# Reading a minibinder interface on a LexA domain protein

An alanine sits in the middle of this site, its side chain small enough to leave the helix backbone within a binder's reach. The target is a bacterial LexA repressor DNA-binding domain-containing protein, and the binder has 77 residues. All structures and effects of sequence changes are inferred by computation, not measured.

Target sequence: MDKYERASQAWAVLAWAARHRQTLTYQHLGQATGMHPAGIGMILDPIQDYCRDRNLPPLTVLVVQKDTGLPSSGFTAAQAVQTASDQAKVFSFDWLSYGNPQVQGLRDRAVPVIEEVPGPVS

Starting binder: MTFKEFVDELKRRVRELAREGITTPEDVGELKAMADEGERLARKEGVKPDDEEYMTMMNLVRILRRLVEKKEREGEQ

Predicted starting complex, target first:
Amino acid sequence: MDKYERASQAWAVLAWAARHRQTLTYQHLGQATGMHPAGIGMILDPIQDYCRDRNLPPLTVLVVQKDTGLPSSGFTAAQAVQTASDQAKVFSFDWLSYGNPQVQGLRDRAVPVIEEVPGPVS
Amino acid sequence: MTFKEFVDELKRRVRELAREGITTPEDVGELKAMADEGERLARKEGVKPDDEEYMTMMNLVRILRRLVEKKEREGEQ
Repeated sequence: MDKYERASQAWAVLAWAARHRQTLTYQHLGQATGMHPAGIGMILDPIQDYCRDRNLPPLTVLVVQKDTGLPSSGFTAAQAVQTASDQAKVFSFDWLSYGNPQVQGLRDRAVPVIEEVPGPVS
Repeated sequence: MTFKEFVDELKRRVRELAREGITTPEDVGELKAMADEGERLARKEGVKPDDEEYMTMMNLVRILRRLVEKKEREGEQ
């Protein structure tokens, strides 16, 4: 199972957690998806990109370090306030009505921009 | 002071304490007392549990409680 198929599984787990106003540790998400916790960041990247590109709440903010309750092991106030606010946006969004993206939607890469450069005509 | 204004003040105070370092039980107690007052204001104004600012306050309180617990464990050494 490649990382985008695993990201699709993780999305479903996170959407369920969001509906129930729950956060998850990296270890807990790893157990739910059958992945080692160290690999979780890699499968969260497509989810984060998908949400950013479509102006959705940042679903991955629900995945936190056990010790801090934040996405990182270190504490800063800016991160704590932002995380608290972003988690509230995630909890407030109706993920079930929005629907889960297809694996291909998570796999998509940025479409190459083909620029036509006007040239002078002699 | 409205509930929303109170939550904004709580955020501001958290940012101040983090710049100074959250170093004492009094700093944490202050944040806990502010959260309790926020819950009181929410009830008074009829703010619902699914209100985004209410959830923000509760999320922030949960994060800060974990920070306190972590700091207390480290301080026992």

Every substitution is in the binder. Each mutant is compared with the parent sequence, the best design so far, which changes only where stated.

## The rim and the first helix

Problem: The backbone of loop residue P49 hydrogen-bonds to target R21, while M55, in helix 3, rests against target R21, A88, F91 and S92. Is the P49E/M55E mutant predicted to be a stronger binder?

Solution: No, weaker binding is predicted. E55 forms a salt bridge with target R21 but leaves S92, and E49 loses contact. The charge pair probably cannot repay the lost hydrogen bond and methionine's nonpolar surface.

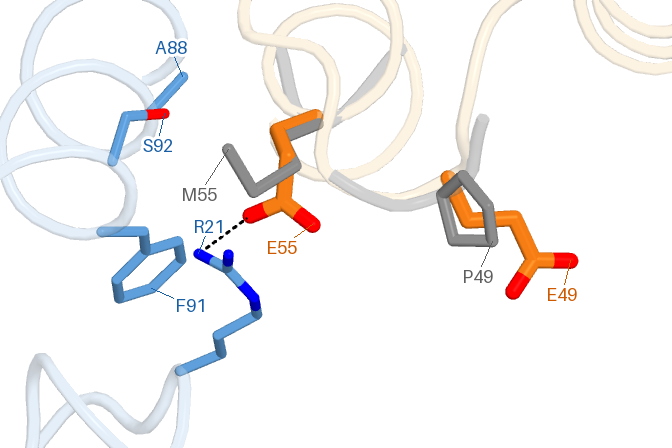
M55E and P49E near target R21, A88, F91 and S92, with old side chains gray, new ones orange and target residues blue. Throughout, dashed lines are the polar contacts of just the one model drawn; a bond that most other predictions lack is treated as absent in the text.

Problem: In helix 1, F6 makes no lasting target contact and R15 grazes target A77 and V81. Does F6L with R15F reduce predicted affinity?

Solution: No, predicted affinity increases, and both substitutions are carried forward. F15 covers target A77, A78 and V81, while L6 stays off the interface. Burying that nonpolar patch may help, but the two effects cannot be separated.

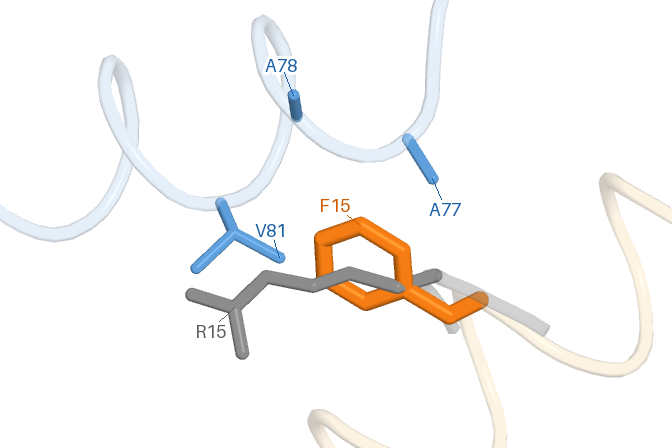
R15F beside target A77, A78 and V81.

## Along the target's loop

Problem: K11, in helix 1, leans on target V81, and R66, in helix 3, hydrogen-bonds to the backbone of target K66. Would weaker binding be expected from K11E/R66N?

Solution: No, comparable binding is expected. E11 still meets target V81, and N66 disengages. The salt bridge to target D67 passes from binder R73 to K70, suggesting an adaptable edge.

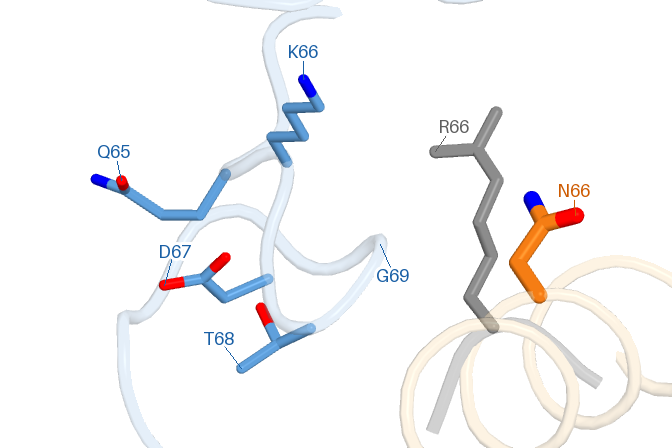
R66N beside target K66, D67, T68 and G69.

Problem: Binder T23 lies in a loop, with no stable target contact. Would T23I be expected to hurt how the binder sticks?

Solution: No, it is predicted to help, and it joins the parent sequence. I23 reaches target F75, plausibly shielding the ring from water. The gain comes although target D67 loses its salt bridge with binder R73 and now has binder E74 nearby.

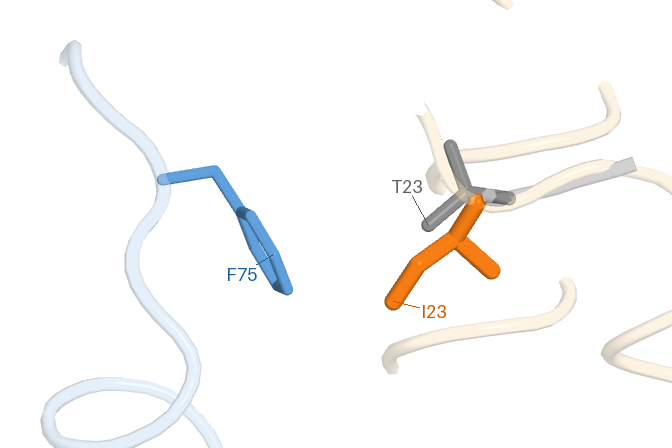
T23I beside target F75.

## The central helix and its flanks

Problem: In helix 3, N59 touches target A84 and hydrogen-bonds to its backbone, while V61 is off the interface. How does N59Q with V61Y affect modelled recognition?

Solution: Modelled recognition suffers. Q59 contacts target A84 and F91 but bonds to Q87, which loses its bond to binder R62. Y61 finds no partner. Glutamine may be too long for the backbone bond, though the tyrosine could share the blame.

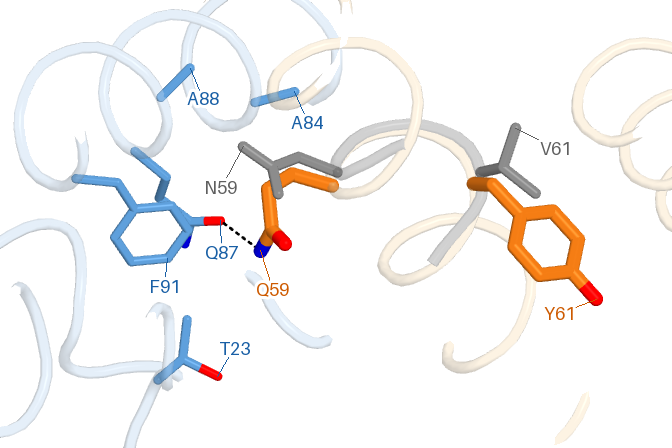
N59Q and V61Y with target A84, Q87, A88 and F91.

Problem: K11 touches target V81, and T56, in helix 3, nestles against target A84 and S85. Say whether K11F/T56Y hurts or helps predicted binding.

Solution: It is predicted to hurt badly. The binder cannot be placed reliably, so new contacts are unknown. Tyrosine may be too bulky for threonine's space.

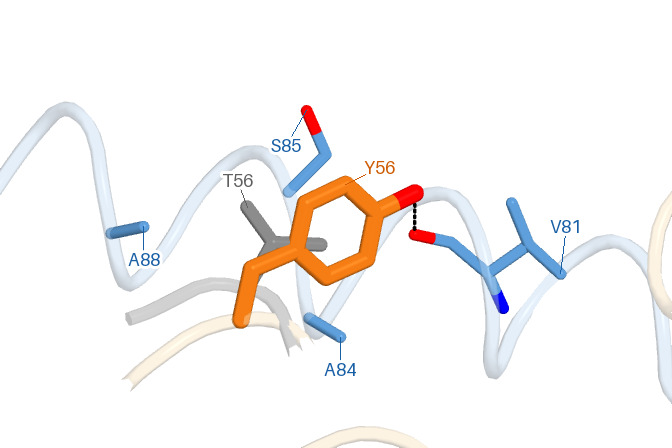
T56Y with target V81, A84, S85 and A88.

Problem: Loop residue D50 skims target R21 and S92, and E74, in helix 3, lies near the like-charged target D67. Is D50Q/E74K predicted to bind more strongly than the parent sequence?

Solution: No, the predictions are about equivalent. Q50 remains marginal, and K74 makes no lasting contact. The repulsion removed was probably minor.

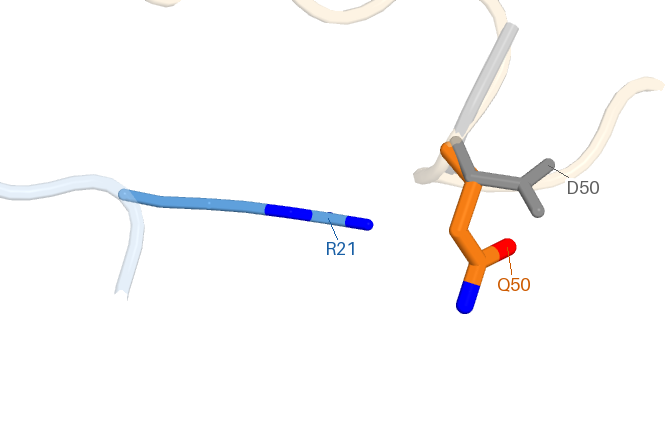
D50Q beside target R21.

Problem: A18, in helix 1, brushes target F75 and A77, while E52, in helix 3, lies against target K89 and S92. Does A18L/E52N reduce computed affinity?

Solution: Yes, computed affinity falls sharply, and no dependable complex emerges. Leucine might crowd the target, or asparagine might suit the target's lysine less than glutamate does.

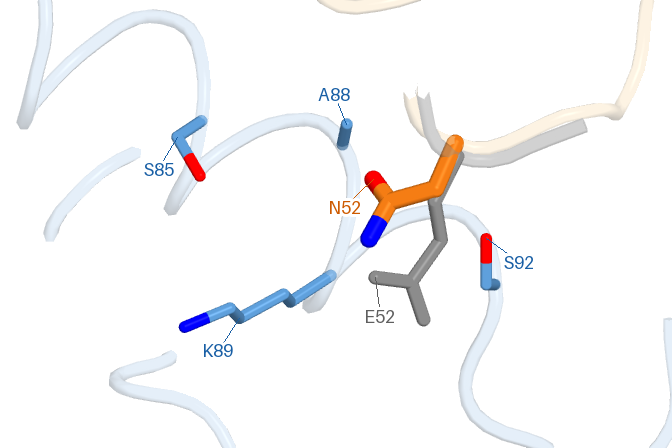
E52N with target S85, A88, K89 and S92.

Problem: N59 bonds to the backbone of target A84, and R66 now only grazes target T23, V64 and G69. Would N59M/R66Q be expected to bind less well than the parent sequence?

Solution: Yes, far weaker binding is predicted. M59 touches target A84 and F91, Q66 skims target G69, and binder R62 again loses target Q87. The likeliest cause is that methionine's side chain cannot donate a hydrogen bond.

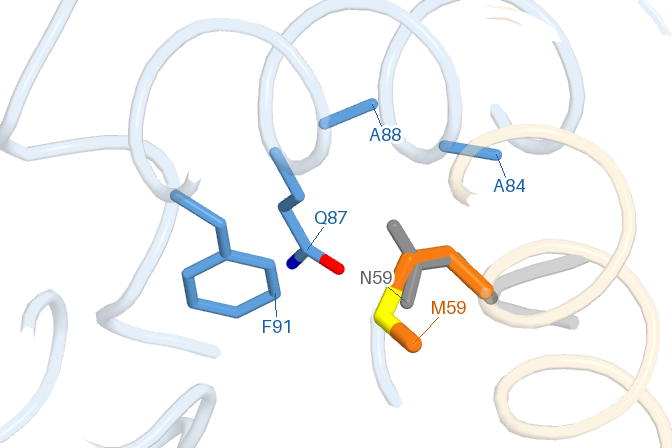
N59M with target A84, Q87, A88 and F91.

Problem: T56 sits against target A84 and S85, one turn from N59 and its bond to target A84. Would T56H with N59K be expected to hurt binding?

Solution: Yes, it is predicted to hurt severely, leaving no trustworthy arrangement to inspect. Two larger side chains probably fit poorly where the helices approach so closely.

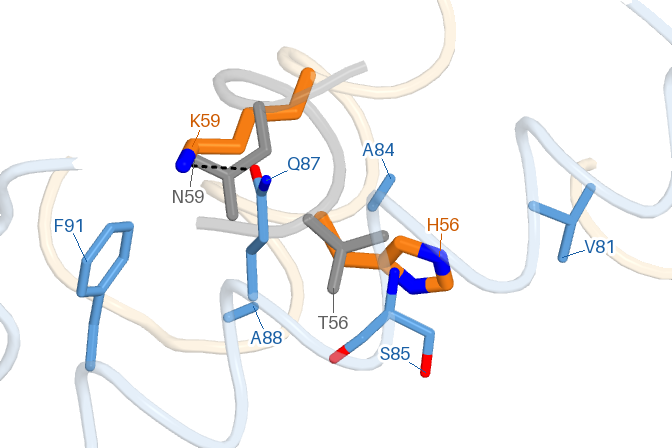
N59K and T56H with target A84, S85, Q87 and A88.

## The binder's loops and the interface edge

Problem: I23 rests on target F75, and D50 lightly meets target R21 and S92. What does I23G/D50L do to modelled recognition?

Solution: Recognition suffers in the model. G23 loses target F75, though binder I22 steps in. L50 contacts target R21 and makes a backbone hydrogen bond to target S92. Glycine may loosen its loop enough to outweigh these gains, but the contacts alone do not explain the decline.

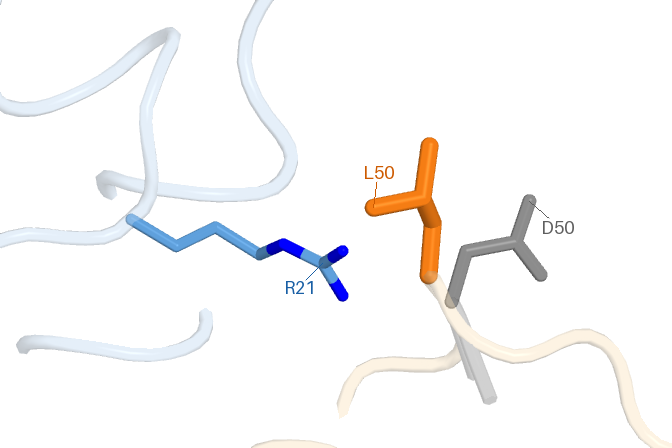
D50L beside target R21.

Problem: R66 makes glancing contact with target T23, V64 and G69. Say whether R66E hurts or helps predicted binding.

Solution: Neither, by prediction. E66 has no steady partner, and binder E52 picks up target A88. Tolerance of a charge reversal suggests that this arginine contributes little in this parent sequence.

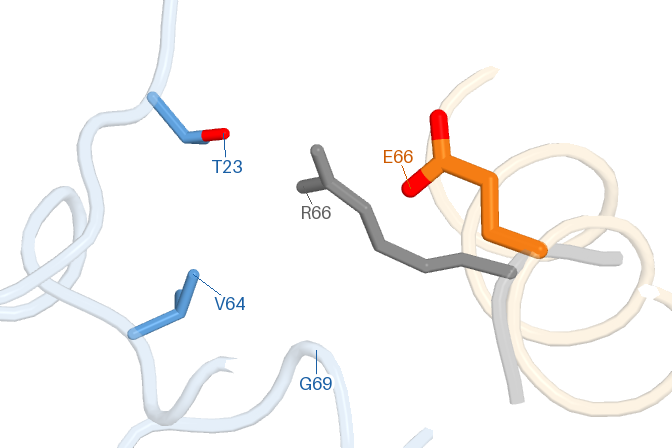
R66E with target T23, V64 and G69.

## Around target V81

Problem: F15 covers target A77, A78 and V81, whereas P25, in helix 2, is off the interface. Is F15R/P25A predicted to be a stronger binder?

Solution: Yes, stronger binding is predicted, and both substitutions are kept. R15 lies against target V81, and A25 makes no contact. Binder V14 shifts from target A77 to V81, binder A18 settles onto target A77 and A78, and binder I23 and I63 release target F75 and L70, respectively. Replacing proline may let the helices seat better, although that substitution is not tested alone.

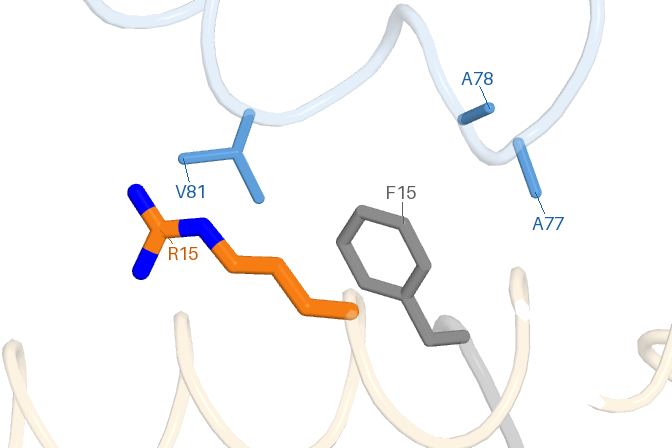
F15R beside target A77, A78 and V81.

Problem: K11 and R15 both lean on target V81. Does K11R/R15D reduce predicted affinity?

Solution: Yes, predicted affinity drops steeply. R11 keeps the contact, but D15 hardly reaches the valine. A short, charged side chain probably makes a poor cover for this nonpolar spot.

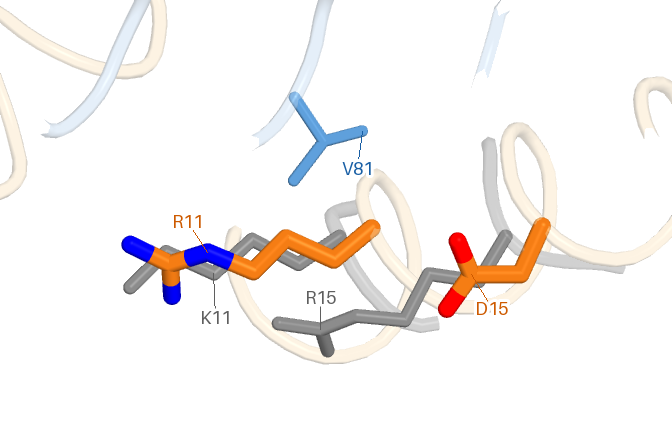
K11R and R15D beside target V81.

Problem: R15 rests against target V81. Would weaker binding be expected from R15S alone?

Solution: Yes, weaker binding is predicted. S15 only brushes the valine, and binder R66 loses the packing and backbone hydrogen bond it now makes with target G69. Reach seems to matter at position 15, since arginine and phenylalanine both cover the valine while serine and aspartate fall short.

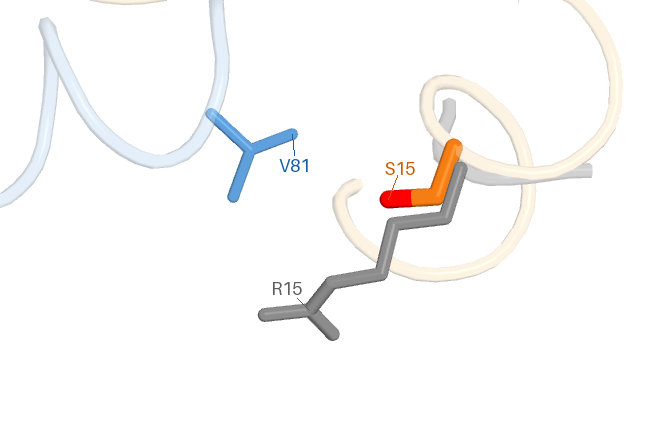
R15S beside target V81.

Problem: K11 contacts target V81, and T56 contacts target A84 and S85. Would K11G/T56I be expected to hurt how the binder sticks?

Solution: Yes, it is predicted to hurt greatly. G11 scarcely meets target V81, and I56 trades target A84 for A88. Binder E52 leaves target A88 and K89, binder R66 moves its bond from target G69 to K66, and binder I63 regains target L70. Glycine may destabilize helix 1, or isoleucine may displace helix 3.

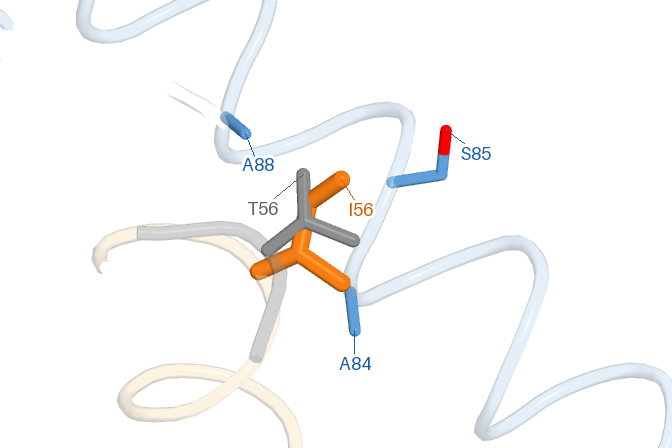
T56I with target A84, S85 and A88.

## The whole interface

The best design carries F6L, T23I and P25A, with position 15 back to arginine. It is predicted to bind far better than the starting binder. None of these changed residues steadily touches the target in the final model, so any benefit from them may be indirect.

Final binder: MTFKELVDELKRRVRELAREGIITAEDVGELKAMADEGERLARKEGVKPDDEEYMTMMNLVRILRRLVEKKEREGEQ

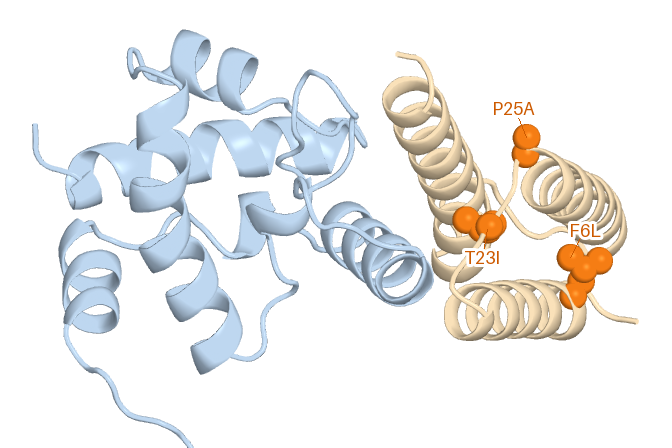
The final complex, with the target pale blue, the binder pale orange and side chains that differ from the start as orange spheres.

The predictions favor a close fit of binder helix 3 around target A84, with a compact threonine at 56 and an asparagine at 59 that bonds to the backbone. Nonpolar M55, L60, I63 and L67 cover the surrounding surface, and E52 lies by target K89. In helix 1, they favor side chains at 11 and 15 long enough to reach target V81, and a small one at 18 facing target A77 and A78. Isoleucine is preferred at binder position 23, while 66 and 74 appear to tolerate charge reversal.

They disfavor extra bulk at 18 or 56, replacement of N59, glutamate at 55, short side chains at 15, and glycine at 11 or 23. Most of these warnings rest on paired substitutions, so the best supported is the one against shortening position 15.